# Shaping an antibody against a DUF1637 protein

Our target is a DUF1637 domain-containing protein from Peptoniphilaceae: MIGYVGSMPGKVFKEKEFTLVKKVLASGEIIENHNHPGFTVLVTIVKGEIKVLLNDEEDRDFEPGKVLKFDGENFISIEAIKDSEFFVTLIKKNE

Our starting antibody Fv, numbered sequentially along each chain, is: VH: EVQLVESGGGLVQPKGSLKLSCAASGFTFSSYFMNWVRQAPGKGLEWVARILDDDDDYVTYYADSVKDRFTISRDDSQSMLYLQMNNLKTEDTAMYYCVRANKSYWGQGTSVTVSS VL: DIQMTQSPASLSASVGETVTITCRASGNVYRYLAWFQQKQGKSPQLLVYNANRLNDGVPSRFSGSGSGTQYSLKINSLQPEDFGSYYCQHTSSSPYTFGGGTKLEIK

Backbone model:
Amino acid sequence: MIGYVGSMPGKVFKEKEFTLVKKVLASGEIIENHNHPGFTVLVTIVKGEIKVLLNDEEDRDFEPGKVLKFDGENFISIEAIKDSEFFVTLIKKNE
Amino acid sequence: EVQLVESGGGLVQPKGSLKLSCAASGFTFSSYFMNWVRQAPGKGLEWVARILDDDDDYVTYYADSVKDRFTISRDDSQSMLYLQMNNLKTEDTAMYYCVRANKSYWGQGTSVTVSS
Amino acid sequence: DIQMTQSPASLSASVGETVTITCRASGNVYRYLAWFQQKQGKSPQLLVYNANRLNDGVPSRFSGSGSGTQYSLKINSLQPEDFGSYYCQHTSSSPYTFGGGTKLEIK
Repeated sequence: MIGYVGSMPGKVFKEKEFTLVKKVLASGEIIENHNHPGFTVLVTIVKGEIKVLLNDEEDRDFEPGKVLKFDGENFISIEAIKDSEFFVTLIKKNE
Repeated sequence: EVQLVESGGGLVQPKGSLKLSCAASGFTFSSYFMNWVRQAPGKGLEWVARILDDDDDYVTYYADSVKDRFTISRDDSQSMLYLQMNNLKTEDTAMYYCVRANKSYWGQGTSVTVSS
Repeated sequence: DIQMTQSPASLSASVGETVTITCRASGNVYRYLAWFQQKQGKSPQLLVYNANRLNDGVPSRFSGSGSGTQYSLKINSLQPEDFGSYYCQHTSSSPYTFGGGTKLEIK
């Protein structure tokens, strides 16, 4: 099969070099602080609005069409300002 | 109406074992990091263990005081959190709380007494 | 490991007063710090998360502040129901340690 489609919350794709996760949060829900050592992390918002706390940086708001990239050694907390959907892509760093 | 109901506490002798359970309802259990926190009689709060969700491969963390003796685990299909406690010591005597992350919510606790 | 030093250990205050409780971390906790209230005989309840975010249903007389290693919980216009114990906890990295607690007595 060429071209796989995933749409369900959770691990959409899990490959050797990357993992893609779909997150669905209701307004006011949060993902508590955590990190992803050994990965480059992309957070792609496609619906709603999220507020991000990333280590020492000021809180930043993200709306659809934006992507956050950061080194997975850093810690992130995410809060949904509205009902939100976003993808988290974990790209394995060079071994 | 989030609910966390702990069970499995009791009186046990030193070097004994207990398994604590926490039944969760009122939220999508599989989407939350979960913790155990304990409180010895008349003392403050002590974090014991954390388990992440499936998206983060159920990674676990332990306080040094319980490492290699306690095992945190979860069964997302039944919305259950567990704490297997082995080689118990008198200093493990406490009220044990099941705690949901993500704007934390606490159960009522289950009491563990380790005494000869 | 990051240790949390909470002060004061106990505090007496009158209804209507403003009180402040502090937590000092032995290393940077990056505002991944929460405050909890525990009333006698009850489970703890979350007041503040991420240093300054108020949990749903918590009265606006509570506020959190701080960054780096120094954090505070402020209670304006103290009410009789605010009596109890208060704890901070960091979640920056394992172990996720609590402060020693502050017992607040209302006269």

Every structure and every effect on binding here is a computed prediction, not a measurement.

## Heavy D to K at position 54 and D to Q at 57; light Y to K at 30 and R to D at 53

Applied to the starting design, these substitutions are predicted to strongly disfavor binding. Heavy D57 and light R53 give up side chains that pair with target K11 and E79, and acidic light D53 could repel that glutamate. The variant cannot be placed reliably, so this is inference. The start remains our working design.

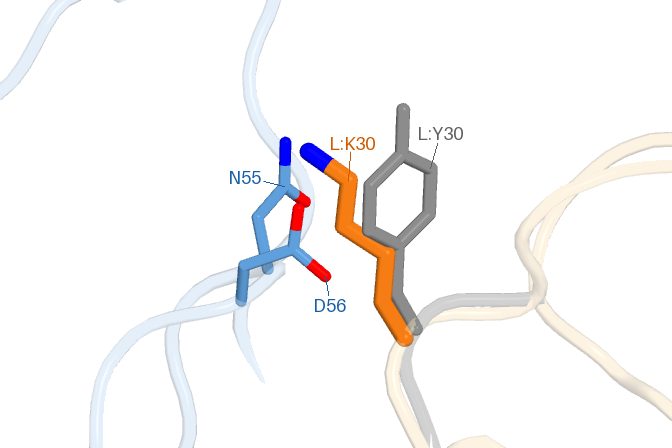
Light Y to K at position 30, overlaid on the earlier pose, with the old side chain gray, the new one orange, and target N55 and D56 blue. Each close-up shows one of several predicted models, with close polar atoms joined by dashes; only those that persist from model to model count as bonds in the text.

## Heavy Y to G at position 58; light S to Y at 93

Here's my read on this pair: probably no real difference in predicted affinity. Heavy position 58 has no lasting contact either way. Light Y93 rests against target F75, which the serine only grazes, but bonds to target K11 and D59 disappear elsewhere. We keep neither substitution.

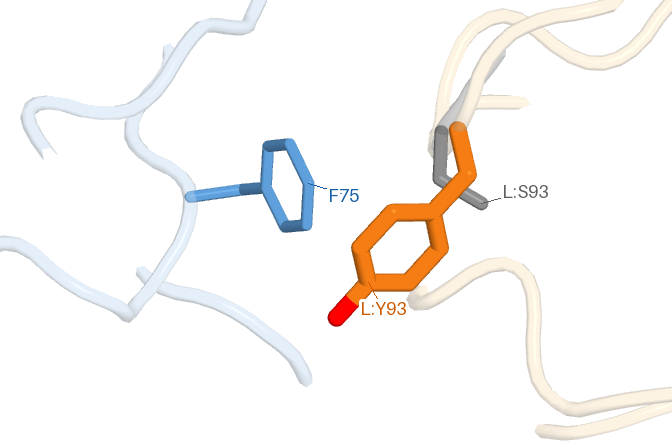
Light S to Y at position 93, beside target F75.

## Heavy F to R at position 33, D to Y at 56 and N to I at 102; light Y to S at 49

Following these substitutions, the target is expected to be bound far worse. In the working design, heavy F33 lies against target E32 and H34, while heavy D56, heavy N102 and light Y49 all supply hydrogen bonds. Disturbing so much together is plausibly costly, though no dependable structure shows how.

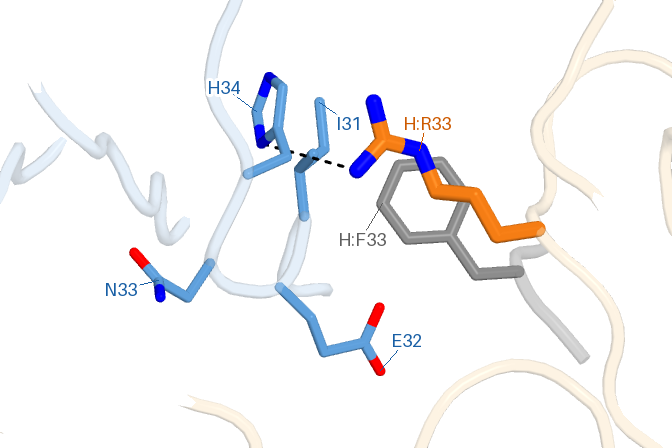
Heavy F to R at position 33, with target I31, E32, N33 and H34.

## Heavy Y to N at position 32, D to E at 54 and Y to G at 58; light S to Y at 93

With this set, the modelled binder holds the target more firmly. Light Y93 again meets target F75, but heavy positions 32 and 54 lose their hydrogen bonds to target E29 and K11. The other two substitutions are neutral as a pair, so the contacts don't explain the gain. This becomes the working design.

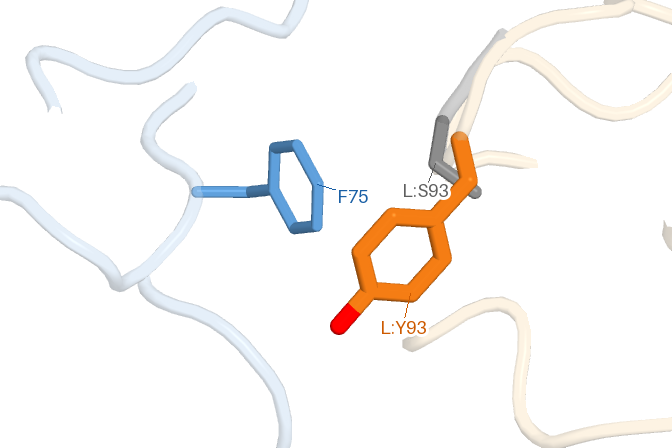
Light S to Y at position 93, next to target F75.

## Light Y to R at position 30, R to V at 31 and Y to A at 49

Applied to the working design, this trio disfavors binding in the prediction. The binder shifts, and light R30 gains a salt bridge to target D56. However, light V31 cannot keep arginine's bridge to target D59, and light A49 lets go of target I30 and E79. Those losses probably outweigh the gain, so we move on.

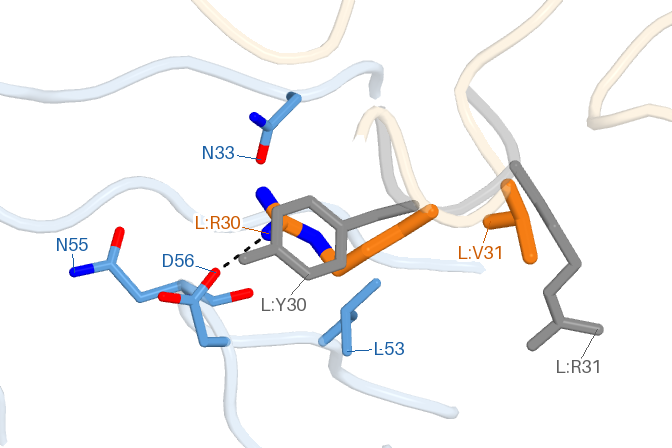
Light Y to R at position 30 and R to V at 31, near target L53, N55 and D56, with the old binder overlaid on the new pose.

## Heavy R to A at position 50 and D to E at 57; light Y to M at 32 and S to I at 92

My read here: probably a large loss in predicted affinity. Light Y32 normally nestles among target N33, L53 and F75 and hydrogen-bonds to nearby backbone; methionine has neither its ring nor its hydroxyl. Heavy A50 likewise lacks the charge that pairs with target E32. Without a trustworthy pose, both are only suspects.

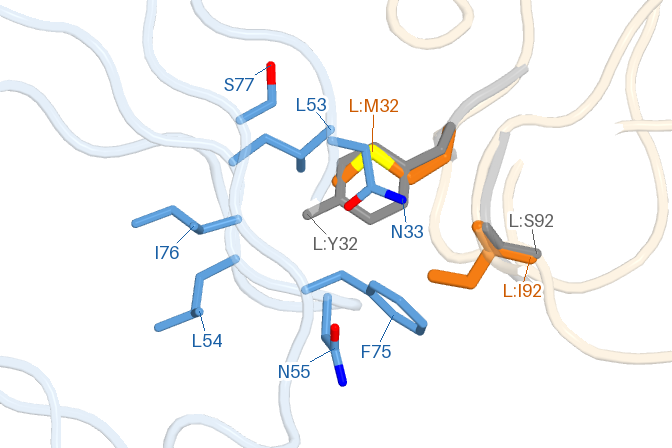
Light Y to M at position 32 and S to I at 92, overlaid on the earlier pose near target N33, L53 and F75.

## Heavy A to G at position 101 and S to G at 104; light A to S at 51

Following these substitutions, the target is predicted to be bound better. Heavy G101 loses most of alanine's contact with target E32, and the other two positions make no steady contact. Glycines may let the heavy CDR3 loop settle differently, but the contacts offer no clear explanation. We carry all three forward.

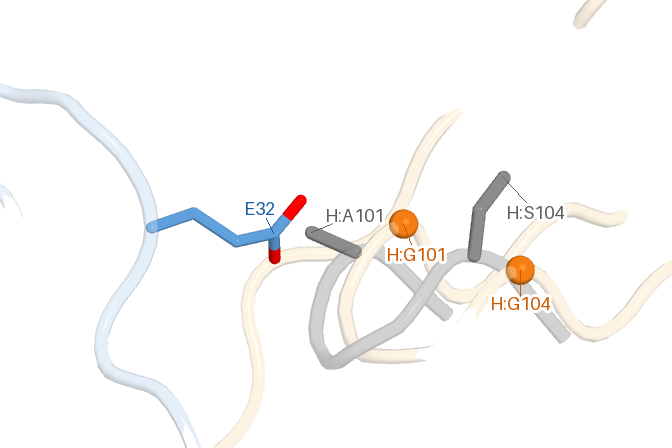
Heavy A to G at position 101 and S to G at 104, with target E32.

## Heavy N to G at position 102; light Y to W at 32

With this pair, the binder is expected to hold the target about as firmly. Heavy G102 gives up hydrogen bonds to target I30 and E32. Light W32 trades tyrosine's backbone bonds for broader packing and a bond to target N55, while heavy K103 pairs with target E79. Gains and losses may cancel, and the working design stands.

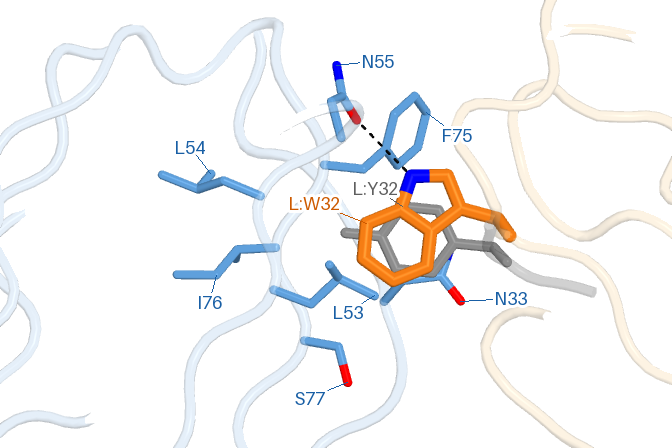
Light Y to W at position 32, among target N33, L53, N55 and F75.

## Heavy D to E at position 57 and N to V at 102; light S to Y at 92

Applied to the working design, these strongly disfavor predicted binding. Heavy E57 pairs with target K11 and K14, and light Y92 leans on target F75, both seemingly reasonable. Heavy V102, however, loses the hydrogen bonds to target I30 and E32. Glycine loses them too in a neutral variant, so valine's branched shape may also matter.

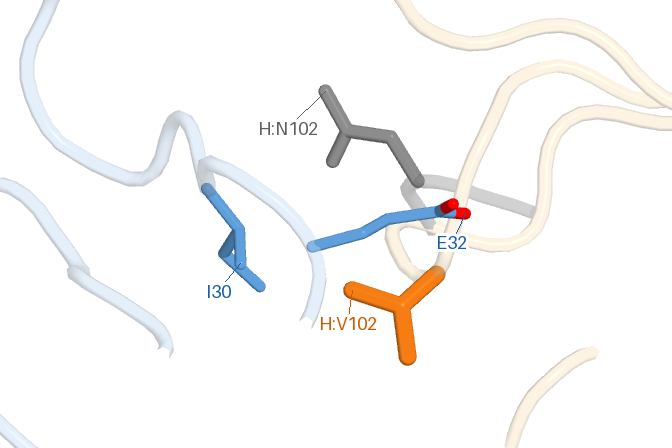
Heavy N to V at position 102, beside target I30 and E32.

## Heavy N to Y at position 32 and G to R at 101

Here's my read on these two: probably a gain in computed affinity. Heavy R101 forms a salt bridge with target E32, which glycine hardly reaches and heavy R50 no longer pairs with. The restored heavy Y32 only brushes target E29. The charge pair is an appealing explanation, though neither substitution is tested alone. Both enter the working design.

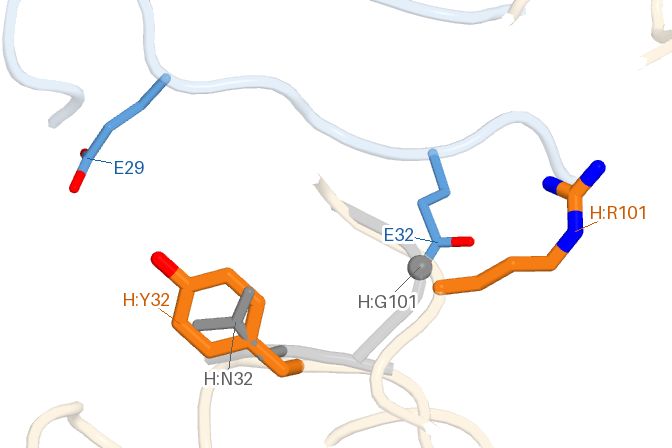
Heavy G to R at position 101 and N to Y at 32, with target E29 and E32.

## Heavy E to D at position 54 and R to A at 101; light S to A at 51 and Y to S at 93

Following these returns to starting residues, the target is expected to be bound far worse. Heavy A101 drops the bridge to target E32, and light S93 offers target F75 a smaller surface. Heavy D54 regains its backbone bond to target K11, apparently too little compensation. We keep none of them.

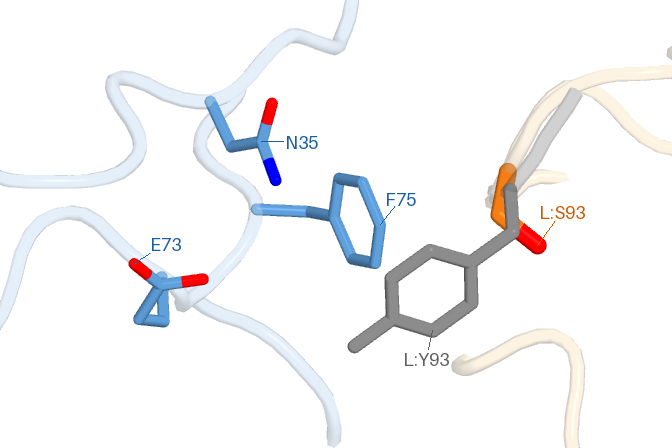
Light Y to S at position 93, near target N35, E73 and F75.

## Light Y to N at position 30, Y to W at 32, Y to F at 49 and S to H at 92

With this set, the modelled binder holds the target much less firmly. Packing persists, but light W32 loses tyrosine's bonds to the target backbone, and light F49 lacks the hydroxyl for target E79. Polar contacts seem to matter here, although tryptophan also appears in a neutral variant and can't simply take the blame.

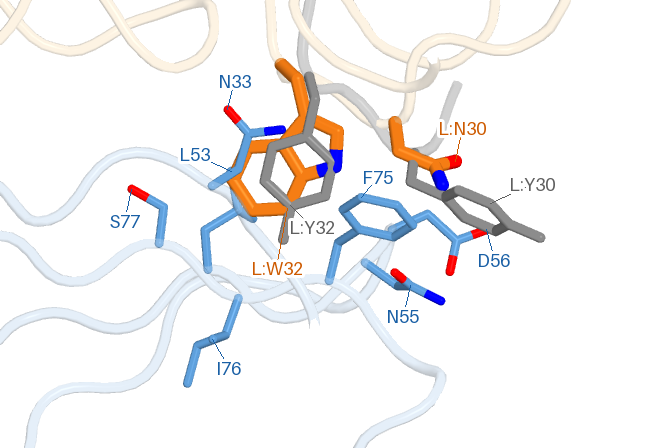
Light Y to W at position 32 and Y to N at 30, among target N33, L53, N55, D56 and F75.

## Heavy R to N at position 50; light Y to I at 93

Applied to the working design, this pair is computed to disfavor binding sharply. The shorter heavy N50 no longer reaches the backbone of target N33, and light I93 only skims target F75. Lost reach, lost aromatic packing or both could be responsible.

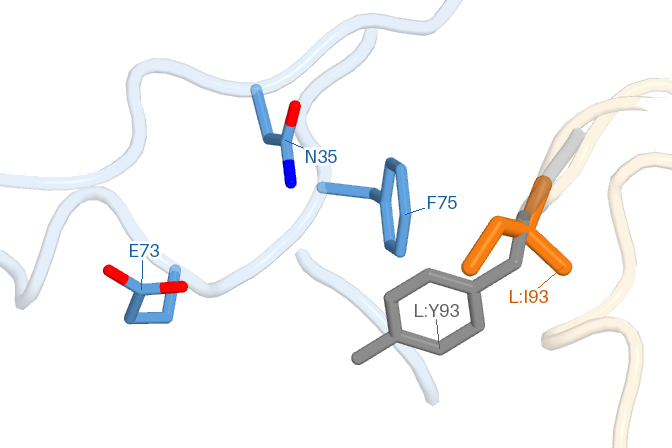
Light Y to I at position 93, near target N35, E73 and F75.

## Heavy D to E at position 57; light Y to F at 30 and T to Y at 91

My read on this variant: probably a loss in predicted affinity. Heavy E57 preserves the bridges to target K11 and K14. Light F30 loses touch with target D56, and light Y91 replaces threonine's side-chain hydrogen bond to target N33 with packing. This polar patch may prefer the original hydroxyl groups, which we retain.

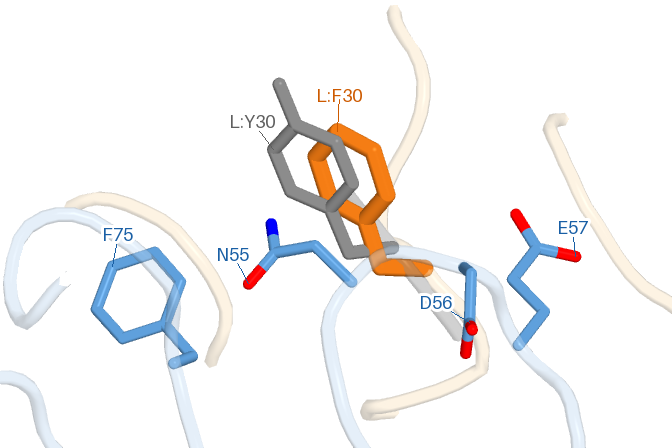
Light Y to F at position 30, with target N55, D56, E57 and F75.

## Heavy N to R at position 102; light Y to P at 30, N to T at 50 and R to N at 53

Following these substitutions, the target is predicted to be bound much more weakly. No reliable pose emerges, so we reason from the old contacts: heavy N102 bonds to the backbone of target I30, light N50 to target S77, and light R53 to target E79. All are at risk, and proline could also distort light CDR1.

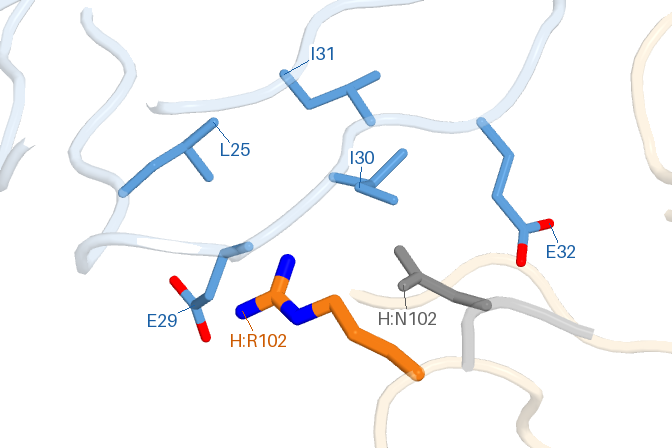
Heavy N to R at position 102, near target E29, I30, I31 and E32.

## Heavy N to Y at position 102; light N to R at 28 and Y to L at 30

With this trio, the binder is expected to hold the target far less firmly. Heavy Y102 may be too bulky for asparagine's place beside target I30, and both light substitutions replace residues that contact target D56. The variant's placement is too uncertain to separate these effects.

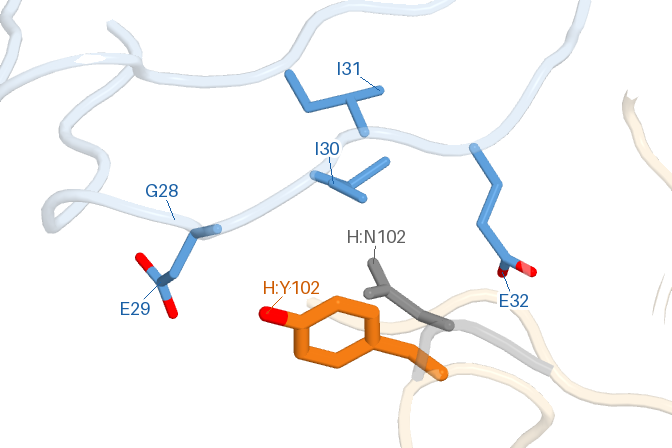
Heavy N to Y at position 102, alongside target G28 through E32.

## Heavy D to N at position 53 and D to Y at 57

Applied to the working design, these substitutions strongly disfavor modelled binding. Heavy position 53 only grazes target K23 either way. Heavy Y57 lies against target K11 but forfeits the salt bridges to it and target K14. Removing negative charge beside these lysines is the likely cost, and we keep both aspartates.

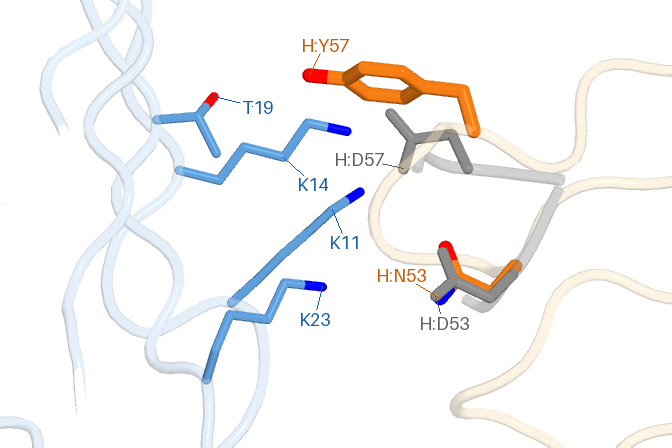
Heavy D to Y at position 57 and D to N at 53, with target K11, K14 and K23.

## The resulting design and what the predictions favor

The best design overall is the variant that introduces heavy R101, and it is predicted to bind far better than the start. Its heavy chain carries D to E at position 54, Y to G at 58, A to R at 101 and S to G at 104. Its light chain carries A to S at position 51 and S to Y at 93.

Here is its sequence: VH: EVQLVESGGGLVQPKGSLKLSCAASGFTFSSYFMNWVRQAPGKGLEWVARILDEDDDGVTYYADSVKDRFTISRDDSQSMLYLQMNNLKTEDTAMYYCVRRNKGYWGQGTSVTVSS VL: DIQMTQSPASLSASVGETVTITCRASGNVYRYLAWFQQKQGKSPQLLVYNSNRLNDGVPSRFSGSGSGTQYSLKINSLQPEDFGSYYCQHTSYSPYTFGGGTKLEIK

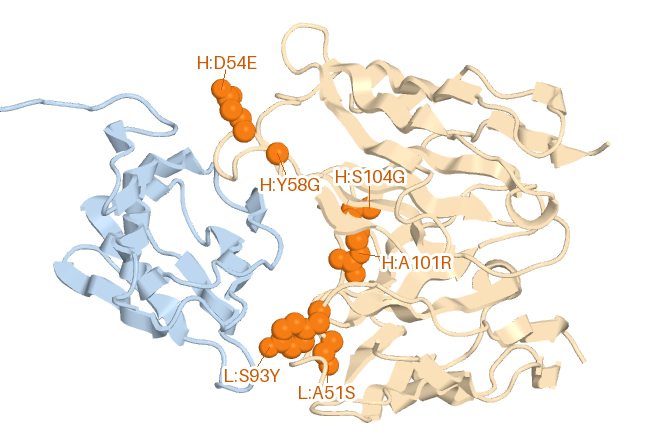
The whole final complex, with the target pale blue, the binder pale orange, and side chains that differ from the start as orange spheres.

So what does this target want? Because substitutions come in groups, the lessons for single positions are inferences. The predictions favor matched charges: acids at heavy 55 and 57 facing target K23, K11 and K14, and arginines at heavy 101 and light 53 facing target E32 and E79.

They also favor aromatic packing, with heavy F33 on target E32 and H34, and tyrosines at light 30, 32, 49 and 93 covering target N55, L53, I30 and F75. Hydrogen bonds complete the fit, from the long heavy R50 and small light T91 to target N33, and from the compact heavy N102 to the backbone of target I30.

The predictions argue against bulky or branched residues at heavy 102, shortening heavy R50, stripping hydroxyls from the light-chain tyrosines, and removing the acids that face the target's lysines.